The target is a DUF1652 domain-containing protein from Acetobacteraceae.

Target sequence: MSEEHAKDTSGNVVVYPTVSCGAEAVQDSVVILDLFMASSPEHLKTGDRRVVTALHPEQARHLAKQLHDAAEAVLKARGDRAAS

Starting antibody Fv, numbered sequentially along each chain: VH: DVQLQESGPSLVKPSQTLSLTCSVTGDSISSGFWSWIRKFPGNRLEYMGYVGYGDVMYYNPSLKSRISITRDTSKNQYYLDLNSVTTEDTATYYCANWSGRYWGQGTLVTVSA VL: DIVLTQSPATLSVTPGNSVSLSCRASQSVETVVHWYQQKSHESPRLLIKFGTYRMSGIPSRFSGSGSGTDFTLSINSVETEDFGMYFCQQTNIPPFTFGGGTKLEIK

All structures here are modelled, and every effect on binding comes from a computed interface score rather than an experiment.

## Mutant 1

What do heavy D55Y, light R54T and light S56M do to the starting design? They are expected to help, and this mutant becomes the current lead. In CDR-L2, S56 only grazed the target, whereas M56 lies against target A25 and Q27 and forms a backbone hydrogen bond with A25. T54 keeps its backbone bond to target Q27 and adds packing. Heavy Y55 makes no lasting contact, so the closer CDR-L2 fit is the likelier cause.

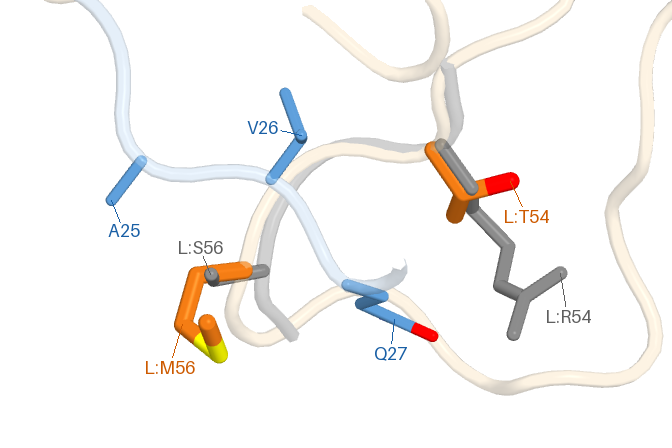
Light S56M and R54T beside target A25, V26 and Q27, with old side chains gray, new ones orange and target residues blue. Each close-up shows one of several predicted models, with close polar atoms joined by dashes; only those that persist from model to model count as bonds in the text.

## Mutant 2

How does the current lead respond to heavy F33W and light T91D? The mutant is superior by the score, and both changes carry forward. In CDR-H1, W33 still covers target V19, S20 and C21, and adds a hydrogen bond to the V19 backbone. In CDR-L3, the acidic D91 turns a hydrogen bond with target R50 into a salt bridge. Either could contribute.

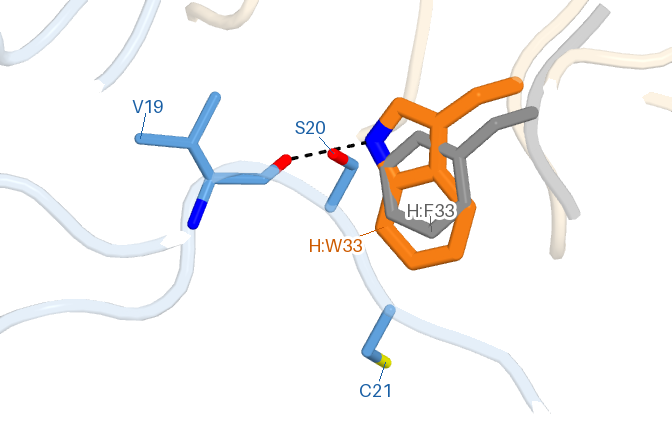
Heavy F33W beside target V19, S20 and C21.

## Mutant 3

What follows from light K49H and M56Q? They are expected to hurt badly. Framework K49 rested against target E24, and M56 against A25 and Q27. No reliable binding arrangement emerges, so the loss of positive charge and of methionine's nonpolar packing are only possible explanations.

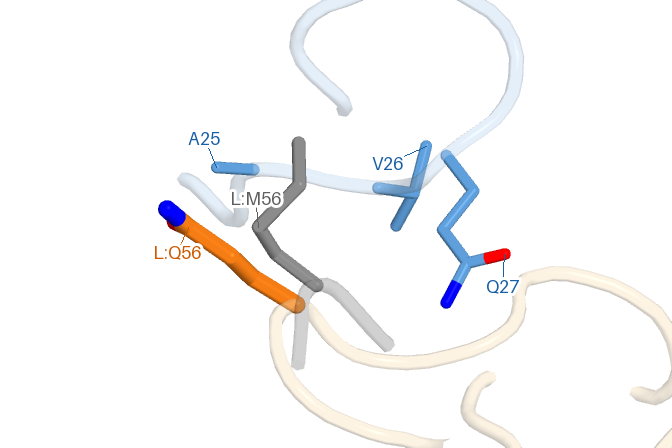
Light M56Q overlaid on the earlier design's pose, near target A25, V26 and Q27.

## Mutant 4

Where do heavy V56I, light F50N and light D91W leave the design? It is inferior by the score. Light F50 spanned target I32, D34 and V52, but the small, polar N50 reaches only V52. W91 packs against target R50 without the salt bridge. Both losses plausibly matter, while heavy I56 simply keeps the contact with target V19.

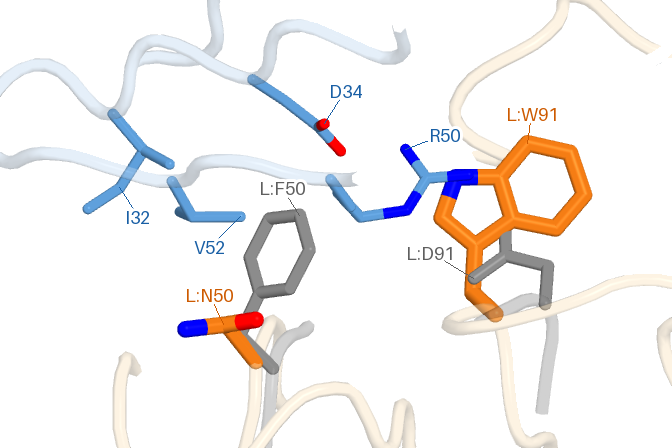
Light F50N and D91W among target I32, D34, R50 and V52.

## Mutant 5

How does heavy V56L fare with light F50D, Y53E and T54Q? The score rates it far inferior, and the model cannot place it confidently. Light F50 and Y53 covered a largely nonpolar patch of target V26, I32 and V52. Acids probably suit that patch poorly, especially with target D34 nearby.

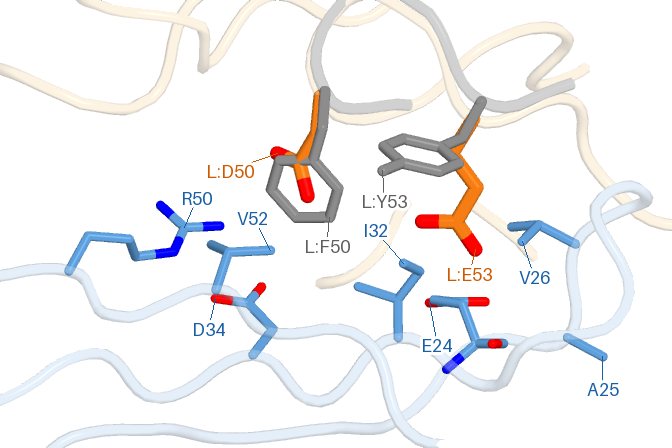
Light F50D and Y53E overlaid on the earlier design's pose, near target V26, I32, D34 and V52.

## Mutant 6

What happens with heavy W33L and Y55D plus light T54R and M56S? The combination is expected to hurt. Heavy L33 loses the hydrogen bond to target V19 and the contact with C21. The other changes restore starting residues, and light 54 and 56 stop packing against target Q27, which fits the idea that this packing is useful.

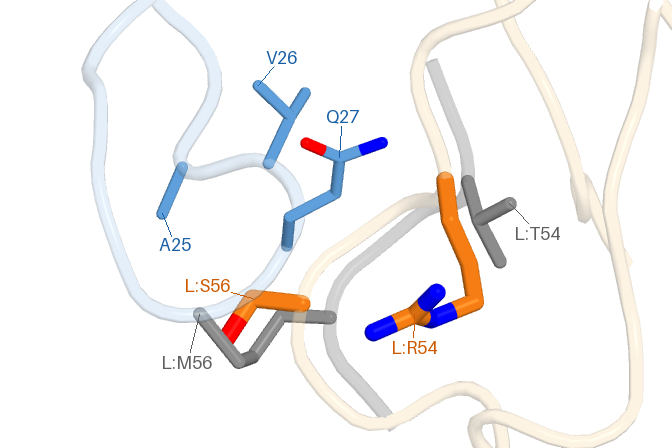
Light M56S and T54R beside target A25, V26 and Q27.

## Mutant 7

What is the effect of heavy Y58E and light V32R? By the score, the mutant is much inferior, and its position on the target is uncertain. Heavy Y58 loses the ring that leaned on target T46. Light V32 sat at the edge of target R50, where a second arginine might be repelled.

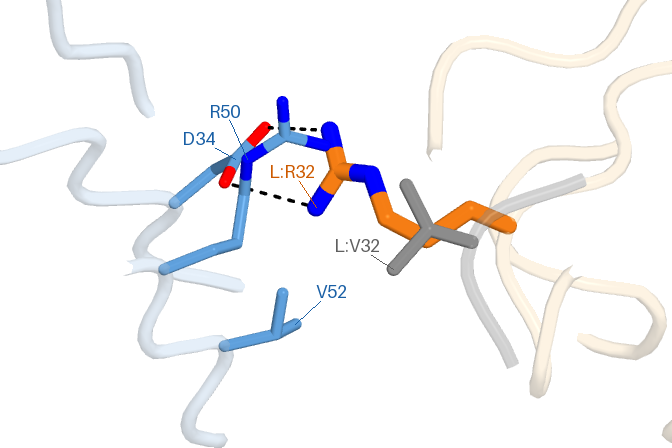
Light V32R near target D34, R50 and V52.

## Mutant 8

How do heavy Y55W, heavy W98Y and light Y53D compare with the current lead? They are expected to hurt greatly, leaving no dependable model of the complex. In CDR-H3, W98 touched target S20, C21, D34, F36 and R50, and tyrosine's hydroxyl may fit poorly there. Light D53 also replaces the ring over target V26 and I32 with an acid, so the cause is ambiguous.

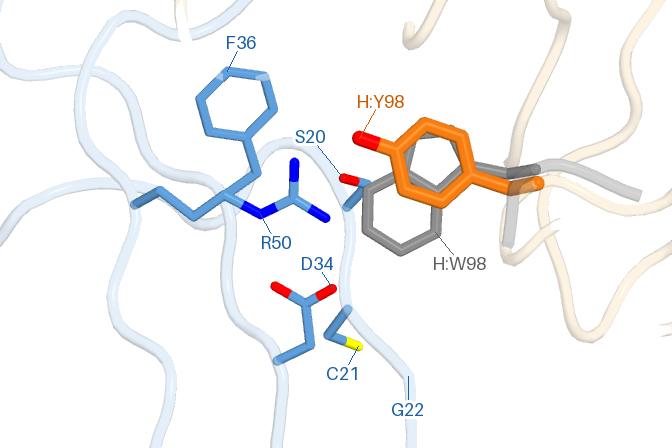
Heavy W98Y near target S20, C21, D34, F36 and R50.

## Mutant 9

What comes of heavy Y55N and Y58F with light D91L? The result is inferior by the score. Heavy F58 still meets target T46, and Y55 had little contact to lose. Light L91 keeps the backbone bond to target R50 but cannot pair with its charge. That loss is a likely cause, despite a new salt bridge between light K49 and target E24.

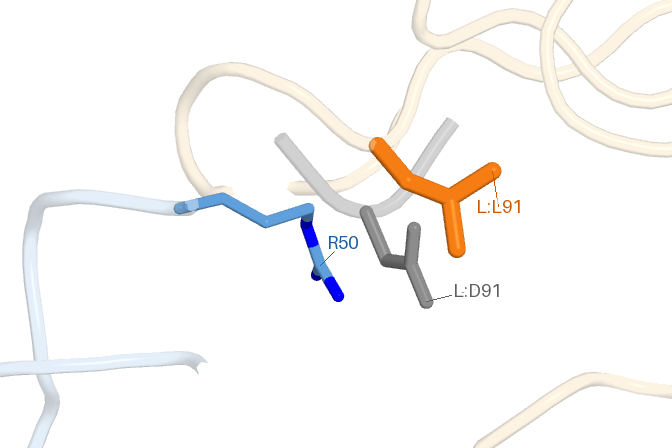
Light D91L beside target R50.

## Mutant 10

What do heavy Y50G, heavy Y55F and light T54N bring? They are expected to hurt severely, and no convincing placement is found. Both tyrosines only brushed the target, while light T54 packed against target Q27. These contacts do not explain so large a drop, though glycine might loosen CDR-H2.

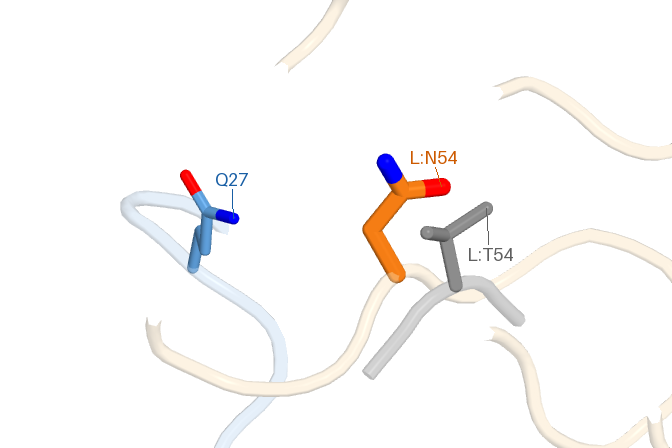
Light T54N near target Q27.

## Mutant 11

How does the design take heavy S99G with light F50G, Y53G and D91T? It is far inferior by the score, with no trustworthy docked structure. The changes remove a hydrogen bond to target E24, both rings around I32 and the salt bridge to R50. Glycine has no side chain to fill those spaces, and the losses probably add up.

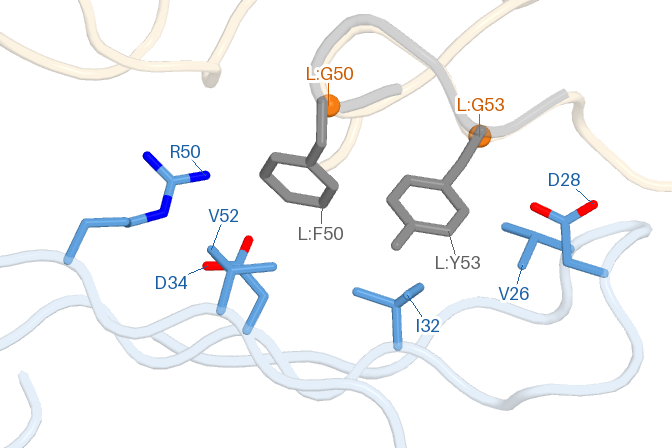
Light F50G and Y53G overlaid on the earlier design's pose, near target V26, I32, D34 and V52.

## Mutant 12

What results from heavy W33V, V56I and W98F with light P94H? The set is expected to help, and all four changes enter the current lead. Light P94 had no stable contact in the previous lead, but H94 reaches target F36 and T46. Heavy V33 touches only target S20, F98 retains S20, F36 and R50, and I56 stays on V19. Heavy Y50 gains a hydrogen bond to the target T46 backbone, and Y55 packs against K45. The smaller side chains may let CDR-H2 settle closer, but no change is tested alone.

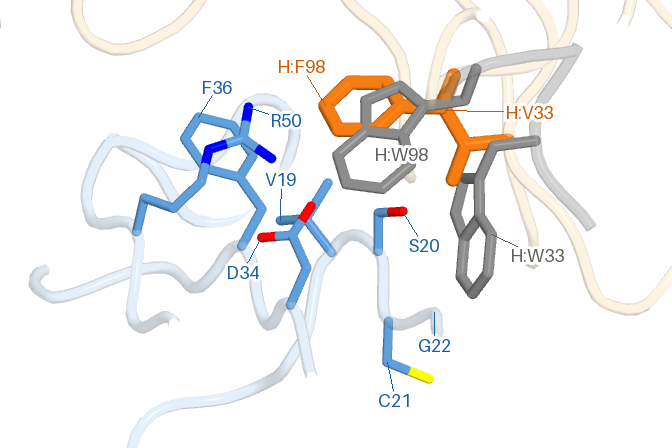
Heavy W98F and W33V near target V19, S20, C21, F36 and R50.

## Mutant 13

How do heavy Y53N and R101Y perform alongside light N92D and H94F? The score finds them greatly inferior. Light F94 keeps target F36 and T46 and adds G47, while the other three positions had little or no contact. However, heavy F98 loses target R50 and light F96 loses F36, suggesting a disturbed fit around those residues.

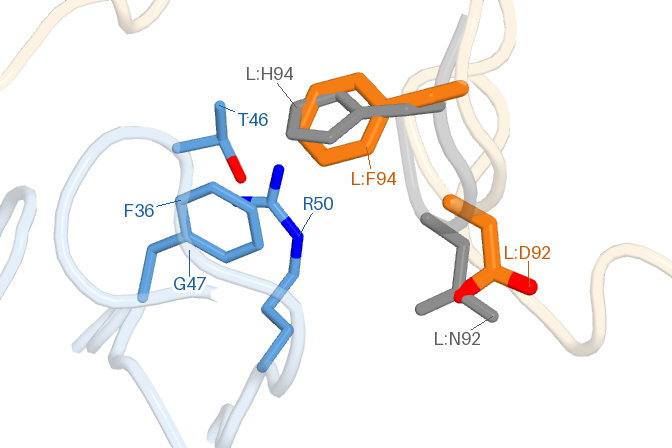
Light H94F and N92D near target F36, T46, G47 and R50.

## Mutant 14

What about heavy I56L and Y58F with light Y53F and M56L? These are expected to hurt substantially. Both phenylalanines keep their contacts, and heavy L56 adds target K45. Light L56 trades target Q27 for V26, heavy Y55 leaves target L44, and heavy F98 leaves R50. Such modest shifts do not fully explain the drop.

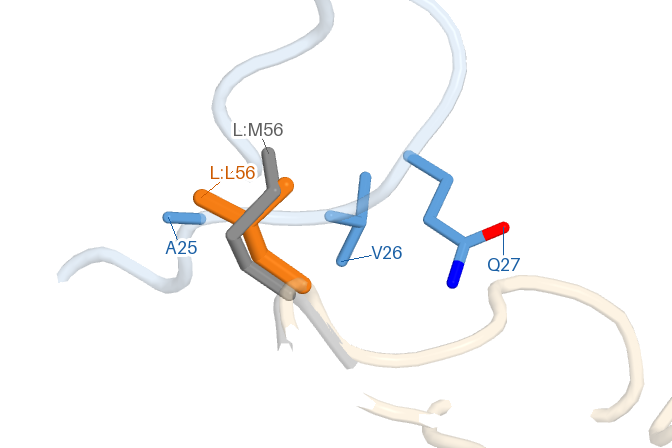
Light M56L beside target A25, V26 and Q27.

## Mutant 15

What do heavy V33I, heavy Y53I and light F50V yield? This mutant is inferior by the score. Heavy I33 gains target V19, and I53 stays clear of the target. Light V50 holds target V52 but loses I32 and D34, as asparagine did, suggesting that this site needs a ring's reach as well as nonpolar character.

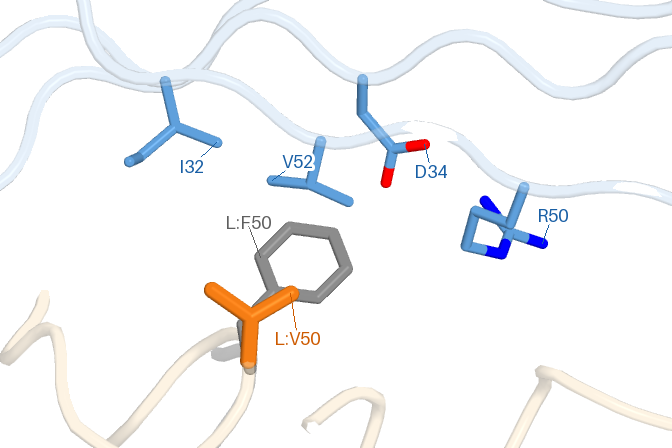
Light F50V near target I32, D34, R50 and V52.

## What the predictions favor

The best design is mutant 12, far superior to the start by the score, with a moderately confident predicted interface. It carries heavy F33V, D55Y, V56I and W98F, and light R54T, S56M, T91D and P94H.

Final sequence: VH: DVQLQESGPSLVKPSQTLSLTCSVTGDSISSGVWSWIRKFPGNRLEYMGYVGYGYIMYYNPSLKSRISITRDTSKNQYYLDLNSVTTEDTATYYCANFSGRYWGQGTLVTVSA VL: DIVLTQSPATLSVTPGNSVSLSCRASQSVETVVHWYQQKSHESPRLLIKFGTYTMMGIPSRFSGSGSGTDFTLSINSVETEDFGMYFCQQDNIHPFTFGGGTKLEIK

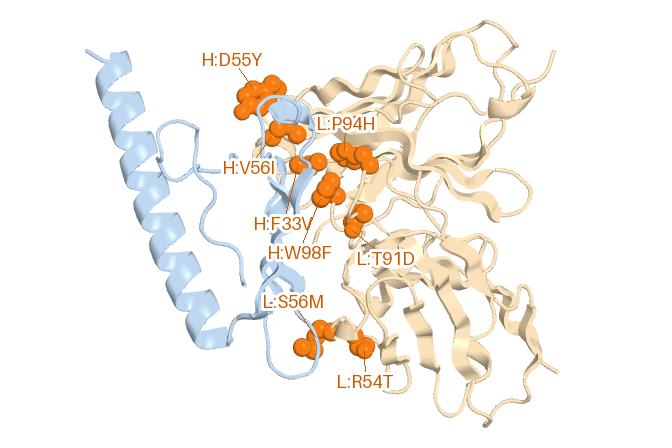
The final complex, with the target pale blue, the binder pale orange and side chains that differ from the start as orange spheres.

Because changes came in groups, individual preferences are inferred. The predictions favor aromatic rings at light 50 and 53 over target V26, I32 and V52, and an acid at light 91 against target R50. Light T54 and M56 combine backbone hydrogen bonds with packing along target A25 to Q27, while light K49 and heavy S99 meet target E24.

Around target S20 and F36, the favored combination is a small heavy V33, phenylalanine at heavy 98 and light 96, and histidine at light 94. Heavy I56 covers target V19, and the tyrosines at heavy 50, 55 and 58 engage target L44 to T46.

The predictions argue against acids or small residues in place of the CDR-L2 rings, against losing the charge at light 91, and against arginine at light 32 beside target R50. Even conservative changes call for caution when several are made together.